The target was an AlpA family phage regulatory protein from Burkholderia.

Target sequence: MSTTTERLLRLPTVLGMVGLGKTTIYDMMKEGSFPKPRRVRNLSLWAETEVQAWIRSITLRETSTAQ

Starting antibody Fv, numbered sequentially along each chain: VH: QVQLVQSGAEVKKPGSSVKVSCKASGGTFSKMIIGWVRQAPGQGLEWVGSVLALLDATNYARKFQGRVTITADKSSNIAYMELTSLRFEDTAVYYCARVIVDPSEYPGDESSLILDVWGQGTTVTVSS VL: QSALTQPPSASGSPGQSVTISCTGTYNDGERFASVSWYQQHAGKVPKLMIFEDSRRASGVPDRFSGSKSGNTASLTVSGLQAEDEADYYCSSVAVSTRQIVFGGGTKLTVL

A model of the two together, with the target as the first chain:
Amino acid sequence: MSTTTERLLRLPTVLGMVGLGKTTIYDMMKEGSFPKPRRVRNLSLWAETEVQAWIRSITLRETSTAQ
Amino acid sequence: QVQLVQSGAEVKKPGSSVKVSCKASGGTFSKMIIGWVRQAPGQGLEWVGSVLALLDATNYARKFQGRVTITADKSSNIAYMELTSLRFEDTAVYYCARVIVDPSEYPGDESSLILDVWGQGTTVTVSS
Amino acid sequence: QSALTQPPSASGSPGQSVTISCTGTYNDGERFASVSWYQQHAGKVPKLMIFEDSRRASGVPDRFSGSKSGNTASLTVSGLQAEDEADYYCSSVAVSTRQIVFGGGTKLTVL
């Protein structure tokens, strides 16, 4: 197990990493499909590890829409 | 408030395919992850895979890769799981469920996934 | 084989406490995220009971509690009641693959 240097990310960085808009990410958090941020004072900060885990979860996407 | 309602029971022959549907109501379907879990008679729960409807992003359990296709129709709010080349051991109840990304309390630890809302299940029987 | 190991059965008399274990089996350094627990009565759909190792889902009685120490998570059912007779599954996520994993299940019998 490696020692992880954790980064806390602000919203603009998160949006750039996942390629999605603010409203989409907040709607996804409401439906549980995107990790919620930590609150530090008045800031919402995401752990980079959790954002990367989310990205990893979707990288196996199949392109077919069999319908 | 979110509800998942599945299609009815299926009887299939070995070598054929089945496609089970899961209709969501009470929420924003396009922003949900819908997962599939099966349970053979007298057996435990087994993960099949999931789809994030917005991106058509799928994640399949290795056991089912090559035989399963999970899709989402955002216009109808229906997720589908299709399993091909059916075998007798594919006889099971197939559940859909909403998957929640559950973040860790601790920095550096990864989020978990939990299944908070379940469909009623669809019995698929594979017999000659 | 499941990477999360549960005893196949457990039992207790009404009013007693029963603890069901869930132990992660290390396979080439695989790590697991926090543990959740599902209850399934015979012929019914599973229901989320515990998540984040120890948090109760909404509507779950206080007599259900969860804990984790090392590689072992535990579900404790105190004040055992007849309606607690069910199958119990632990679940987690294999970090490397982001795959959901279920334990083999424990049939809890109320004597």
């Amino acid at each position: 197990m490696s020692t992880t240097t954790e980064r806390l990310l602000r919203l603009p960085t998160v949006l750039g990493m996942v390629g999605l808009g603010k409203t989409t990410i907040y709607d996804m958090m409401k439906e549980g499909s995107f990790p919620k941020p930590r609150r530090v004072r008045n800031l919402s900060l995401w752990a980079e590890t959790e954002v990367q885990a989310w990205i990893r979860s979707i990288t196996l996407r199949e392109t077919s829409t069999a319908q | 408030q979110v509800q998942l309602v599945q299609s009815g029971a299926e009887v299939k022959k070995p070598g054929s395919s089945v496609k089970v549907s899961c209709k969501a109501s009470g929420g924003t379907f396009s922003k949900m992850i819908i997962g599939w879990v099966r349970q053979a008679p007298g057996q435990g729960l087994e993960w099949v895979g999931s789809v994030l409807a917005l991106l058509d992003a799928t994640n399949y359990a290795r056991k089912f890769q090559g035989r399963v296709t999970i899709t989402a129709d955002k216009s109808s709010n229906i997720a589908y799981m299709e399993l091909t080349s059916l075998r007798f051991e594919d006889t099971a109840v197939y559940y859909c469920a909403r998957v929640i990304v559950d973040p860790s309390e601790y920095p550096g630890d990864e989020s978990s996934l939990i299944l908070d809302v379940w469909g009623q299940g669809t019995t698929v029987t594979v017999s000659s | 084989q499941s990477a999360l190991t549960q005893p196949p059965s457990a039992s207790g008399s009404p009013g007693q406490s029963v603890t069901i274990s869930c132990t992660g089996t290390y396979n080439d350094g695989e790590r697991f995220a926090s543990v959740s627990w599902y209850q399934q009565h015979a012929g019914k759909v599973p229901k989320l009971m515990i998540f984040e190792d120890s948090r109760r889902a909404s509507g779950v009685p206080d007599r259900f509690s969860g804990s984790k120490s090392g590689n072992t998570a535990s579900l404790t059912v105190s004040g055992l009641q007849a309606e607690d007779e069910a199958d119990y599954y632990c679940s987690s996520v294999a970090v490397s693959t982001r795959q959901i994993v279920f334990g083999g299940g424990t049939k809890l019998t109320v004597l």

All structures and effects described here were computed from models of the binding interface, not measured.

## Variant 1: heavy-chain 100 and light-chain 31

Heavy-chain I100→V with light-chain R31→Y scored below the starting design, which remained the template. In CDR-H3, the shorter valine still lay against target G32. In CDR-L1, the arginine had only grazed target M1, and the tyrosine found no lasting contact. Elsewhere, heavy-chain K31 lost its packing on target E31, and heavy-chain P107 lost its packing on target E6. A looser fit may explain the result, but neither substitution was tested alone.

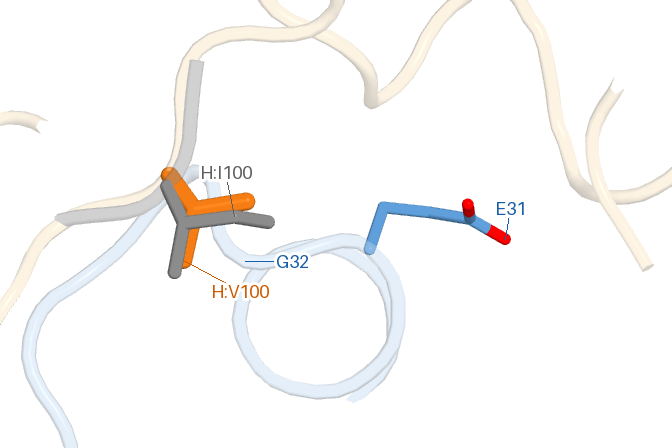
Heavy-chain I100→V near target E31 and G32, with the old side chain in gray, the new one in orange and target residues in blue. Throughout, dashed lines are the polar contacts of just the one model drawn; the description keeps to bonds found in a majority of the models.

## Variant 2: heavy-chain 31 and light-chain 95

Heavy-chain K31→F with light-chain V95→L was expected to enhance affinity, and the pair became the template. The CDR-H1 lysine had lain across target T24, D27, M28 and E31, forming a salt bridge with D27. Phenylalanine gave up that bridge but covered the same residues and kept the backbone hydrogen bond to target S33. A broad ring plausibly suits this helical surface, with its methionine and the nonpolar stems of polar side chains. In CDR-L3, leucine only brushed target R56, to which valine had made a backbone hydrogen bond. The ring seemed the likelier source of the gain, though it was not isolated.

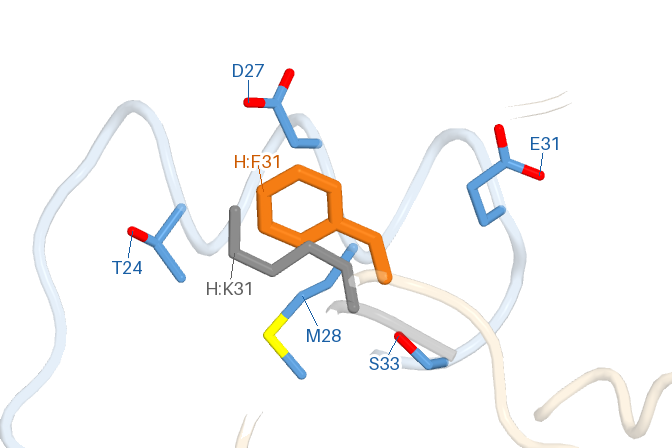
Heavy-chain K31→F with target T24, D27, M28, E31 and S33.

## Variant 3: light-chain 95 and 98

Light-chain L95→E and R98→N together were computed to be unfavorable and were not kept. The CDR-L3 arginine had rested on target R56 and S57, despite sharing the charge of R56. Asparagine removed that repulsion and hydrogen-bonded to target S57 and the backbone of A53, while the glutamate made a backbone hydrogen bond to target R56. However, the packing of light-chain 98 on R56 disappeared, heavy-chain F31 left target T24, and heavy-chain E110 left target T49 and A53. The lost packing may have outweighed the better charge match.

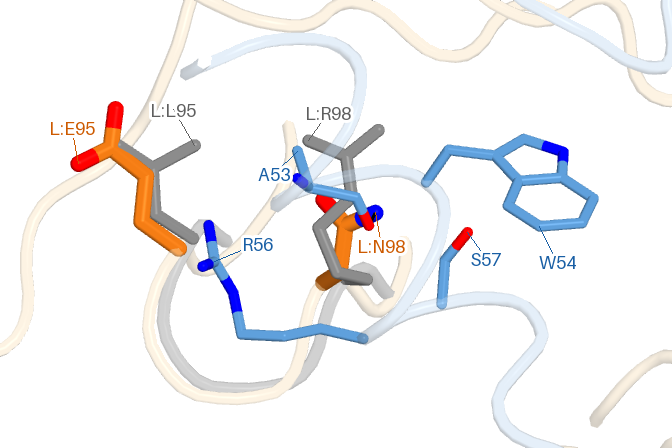
Light-chain R98→N and L95→E with target A53, W54, R56 and S57.

## Variant 4: heavy-chain 57

Heavy-chain A57→D scored far below the template and was dropped. The CDR-H2 alanine had sat against target I58, whereas the aspartate variant could not be placed reliably on the target. Putting a carboxylate against a hydrophobic side chain is a plausible cause, since it would shed water without gaining a polar partner.

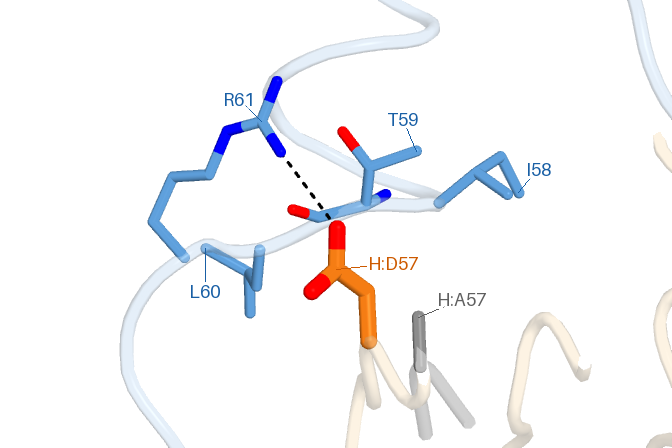
Heavy-chain A57→D with target I58, T59, L60 and R61.

## Variant 5: heavy-chain 31 and 54

Combining heavy-chain F31→L and L54→V was expected to reduce affinity sharply, so the template stood. Leucine at heavy-chain 31 kept target D27, M28 and E31 but no longer reached T24. In CDR-H2, valine lost the faint contact that leucine had made with target T24 and M28. Heavy-chain E110 also left target T49. New packing of heavy-chain L55 on target L20 and a backbone hydrogen bond between heavy-chain T58 and target L60 did not compensate. Shrinking both side chains probably left the surface around target T24 poorly covered.

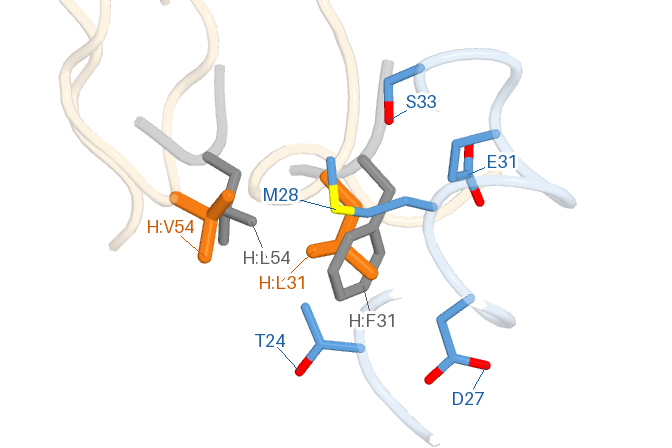
Heavy-chain F31→L and L54→V with target T24, D27, M28, E31 and S33.

## Variant 6: heavy-chain 57

Heavy-chain A57→F scored below the template and was set aside. Like alanine, the ring leaned on target I58, and heavy-chain Y106 gained a backbone hydrogen bond to target R38. These contacts did not explain the decline. Taken with the aspartate result, it suggested that this position prefers a small, uncharged side chain.

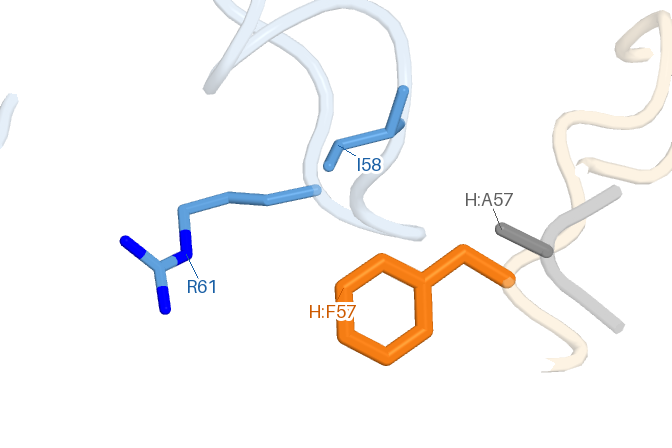
Heavy-chain A57→F with target I58 and R61.

## Variant 7: heavy-chain 33 and 107

Heavy-chain I33→P with P107→D was computed to be strongly unfavorable and was discarded. The CDR-H1 isoleucine had contacted target S33, and the CDR-H3 proline had contacted target E6. The variant had no dependable binding geometry, so its contacts were unknown. Proline could have distorted the backbone at heavy-chain 33, while aspartate could have both loosened CDR-H3 and repelled target E6.

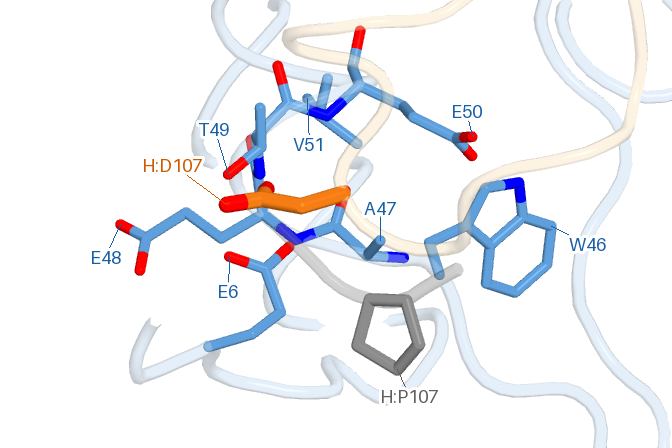
Heavy-chain P107→D, laid onto the template's pose, with target E6 and W46 through V51.

## Variant 8: heavy-chain 50

On its own, heavy-chain S50→D scored above the template and replaced it. The CDR-H2 serine had made no persistent contact, but aspartate formed a salt bridge with target R61. Nearby, heavy-chain A57 moved from target I58 to pack against R61 and hydrogen-bond to it through the backbone, and heavy-chain T58 paired backbone to backbone with target E62. Heavy-chain E110 lost target T49, and light-chain R98 lost its hydrogen bond to target S57. The complementary charge appeared to secure the target's C-terminal segment along CDR-H2, which more than offset those losses.

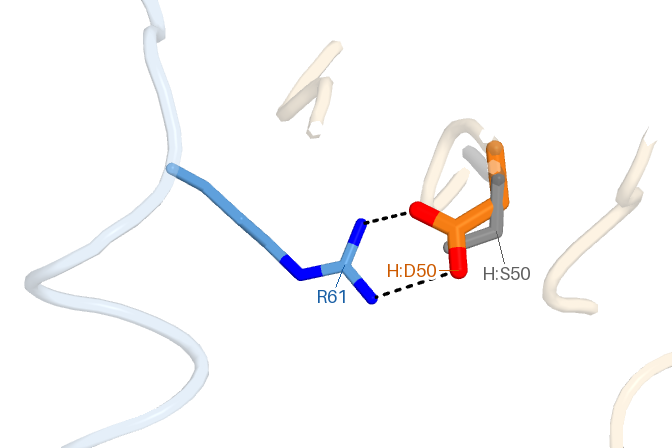
Heavy-chain S50→D with target R61.

## Variant 9: heavy-chain 55

A large reduction in affinity was expected from heavy-chain L55→H, which was not retained. The CDR-H2 leucine had only skimmed target I58 and T63, yet the histidine variant's position on the target was uncertain. Such light contacts hardly explained the size of the effect, although a polar ring may fit poorly beside isoleucine.

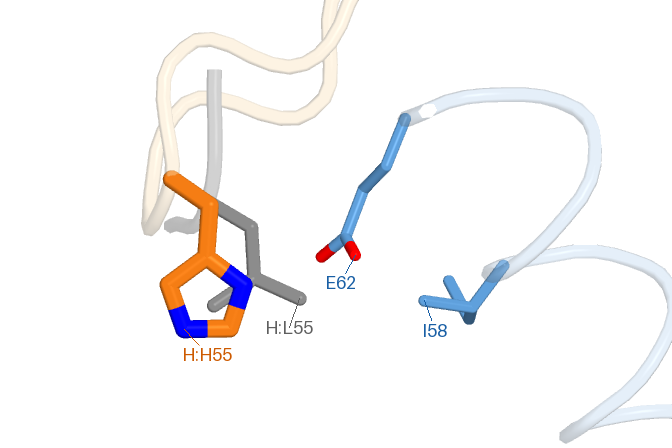
Heavy-chain L55→H with target I58 and E62.

## Variant 10: heavy-chain 58 and light-chain 98

Heavy-chain T58→K with light-chain R98→K scored far below the template, which was unchanged. Lysine at heavy-chain 58 kept the backbone pairing with target E62 and packed against it, but lost threonine's side-chain hydrogen bond to the E62 backbone and formed no salt bridge. Lysine at light-chain 98 still carried a positive charge near target R56, yet lost arginine's packing on R56 and L60, keeping only S57. Added contacts from heavy-chain Y60 to target E62 and heavy-chain P103 to target K36 were not enough. As in variant 3, arginine's length and flat end may have mattered, though both tests included another substitution.

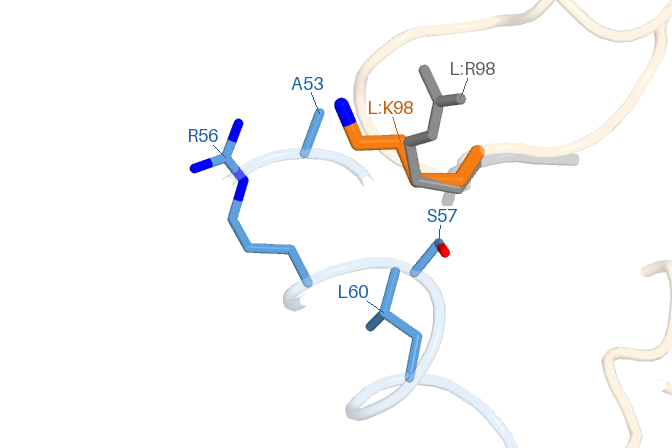
Light-chain R98→K with target A53, R56, S57 and L60.

## Variant 11: heavy-chain 52 and 54

The pair heavy-chain L52→F and L54→F was computed to be highly unfavorable and went no further. Both CDR-H2 leucines had rested on target M28. The ring at heavy-chain 52 added target S33 and I58, while the ring at heavy-chain 54 left M28 for target L20 and T24. In CDR-H3, heavy-chain S104 lost its backbone hydrogen bond to target E50, and heavy-chain P107 and E110 came away from target E6 and A53, respectively. The extra bulk may have shifted the target, buying local contact at the expense of the wider interface.

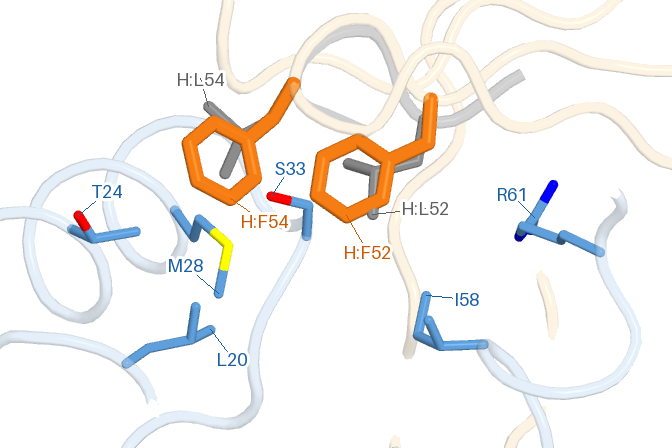
Heavy-chain L52→F and L54→F with target L20, T24, M28, S33, I58 and R61.

## Variant 12: heavy-chain 31 and light-chain 95

Heavy-chain F31→D with light-chain L95→I was expected to reduce affinity greatly and was left behind. No trustworthy arrangement of the complex emerged. The light-chain leucine had made only marginal contact with target R56, so the heavy-chain substitution was the stronger suspect. It removed the ring spanning target T24 to E31 and would have put a negative charge near target D27 and E31.

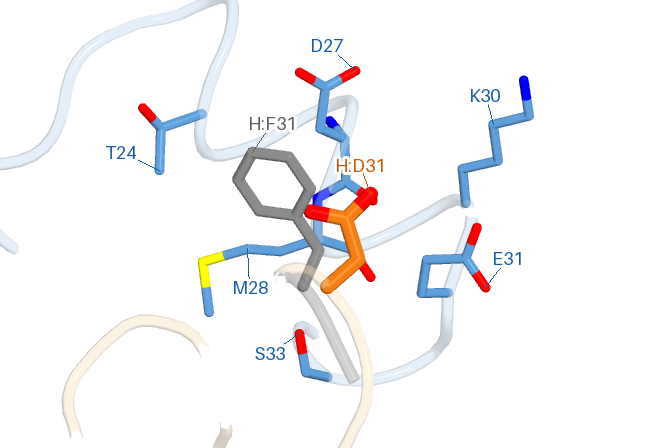
Heavy-chain F31→D, laid onto the template's pose, with target T24, D27, M28, K30, E31 and S33.

## Variant 13: heavy-chain 28 and 103

Heavy-chain T28→K with P103→K was computed to be favorable, and both entered the template. In CDR-H1, lysine preserved threonine's packing and backbone hydrogen bond with target E31 and added a salt bridge to target D27. That acid had lost its lysine partner in variant 2 and now had another, with the phenylalanine still in place. In CDR-H3, proline had brushed target K36 and E50, and lysine similarly brushed target R38 and E50. The salt bridge was the more evident explanation, but the substitutions were not separated.

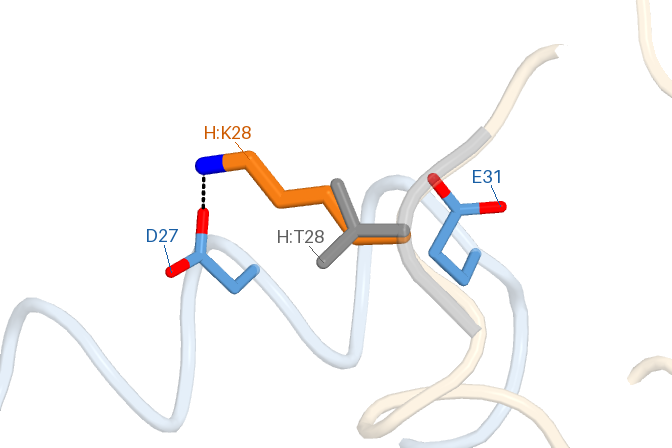
Heavy-chain T28→K with target D27 and E31.

## Variant 14: heavy-chain 59 and 105

With heavy-chain N59→Q and E105→R, the design scored above the template and succeeded it. In CDR-H2, glutamine lay against target R61 as asparagine had. Neither glutamate nor arginine at heavy-chain 105 in CDR-H3 held a stable contact, and heavy-chain A57 lost its backbone hydrogen bond to target R61. The contacts left this gain unexplained.

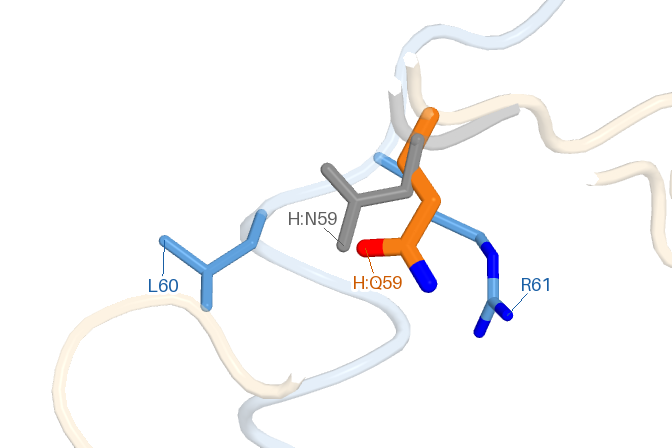
Heavy-chain N59→Q with target L60 and R61.

## Variant 15: heavy-chain 28

Heavy-chain K28→R scored about level with the template, so lysine stayed. Arginine reproduced the salt bridge to target D27, along with the packing and backbone hydrogen bond at target E31. Either long, positive side chain seemed to serve here.

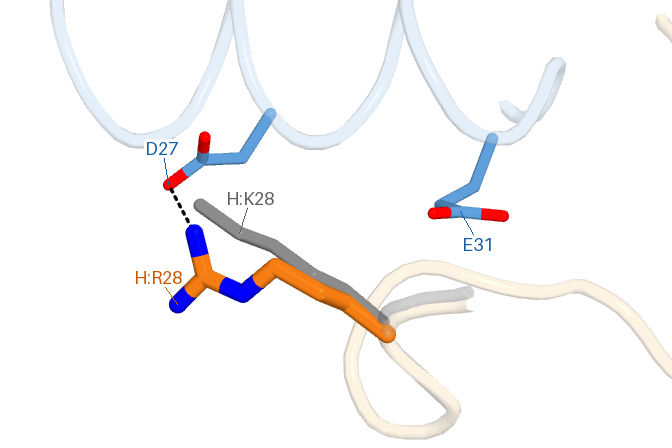
Heavy-chain K28→R with target D27 and E31.

## The resulting design and the target's preferences

Variant 14 was the best overall, scoring far above the starting design with a confidently predicted interface. It carried heavy-chain T28→K, K31→F, S50→D, N59→Q, P103→K and E105→R, plus light-chain V95→L.

Final sequence: VH: QVQLVQSGAEVKKPGSSVKVSCKASGGKFSFMIIGWVRQAPGQGLEWVGDVLALLDATQYARKFQGRVTITADKSSNIAYMELTSLRFEDTAVYYCARVIVDKSRYPGDESSLILDVWGQGTTVTVSS VL: QSALTQPPSASGSPGQSVTISCTGTYNDGERFASVSWYQQHAGKVPKLMIFEDSRRASGVPDRFSGSKSGNTASLTVSGLQAEDEADYYCSSVALSTRQIVFGGGTKLTVL

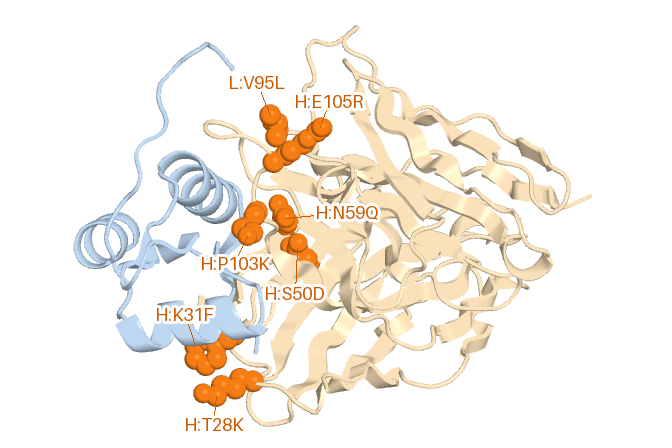
The whole final complex, with the target in pale blue, the binder in pale orange and side chains that differ from the start as orange spheres.

On the target helix from T24 to E31, the predictions favored an aromatic ring at heavy-chain 31, lysine or arginine at heavy-chain 28 facing D27, and leucines at heavy-chain 52 and 54 against M28. Along the target's C-terminal segment, they favored aspartate at heavy-chain 50 for R61, the best isolated gain. They also favored keeping heavy-chain L55 against target I58, a small residue at heavy-chain 57, and heavy-chain T58 bonded to the backbone of target E62.

Other contacts persisted without being tested by substitution. Heavy-chain R98 and E110 formed salt bridges with target E31 and R56, respectively, and heavy-chain V101 bonded to the backbone of target G32 while packing on S33 to P35. Light-chain R98 appeared worth keeping for its packing on target R56, S57 and L60, despite the like charge.

The predictions disfavored aspartate or phenylalanine at heavy-chain 57 and histidine at heavy-chain 55. Evidence from paired substitutions also argued against an acid at heavy-chain 31, shrinking heavy-chain 31 and 54 together, placing rings at both heavy-chain 52 and 54, and combining proline at heavy-chain 33 with aspartate at heavy-chain 107.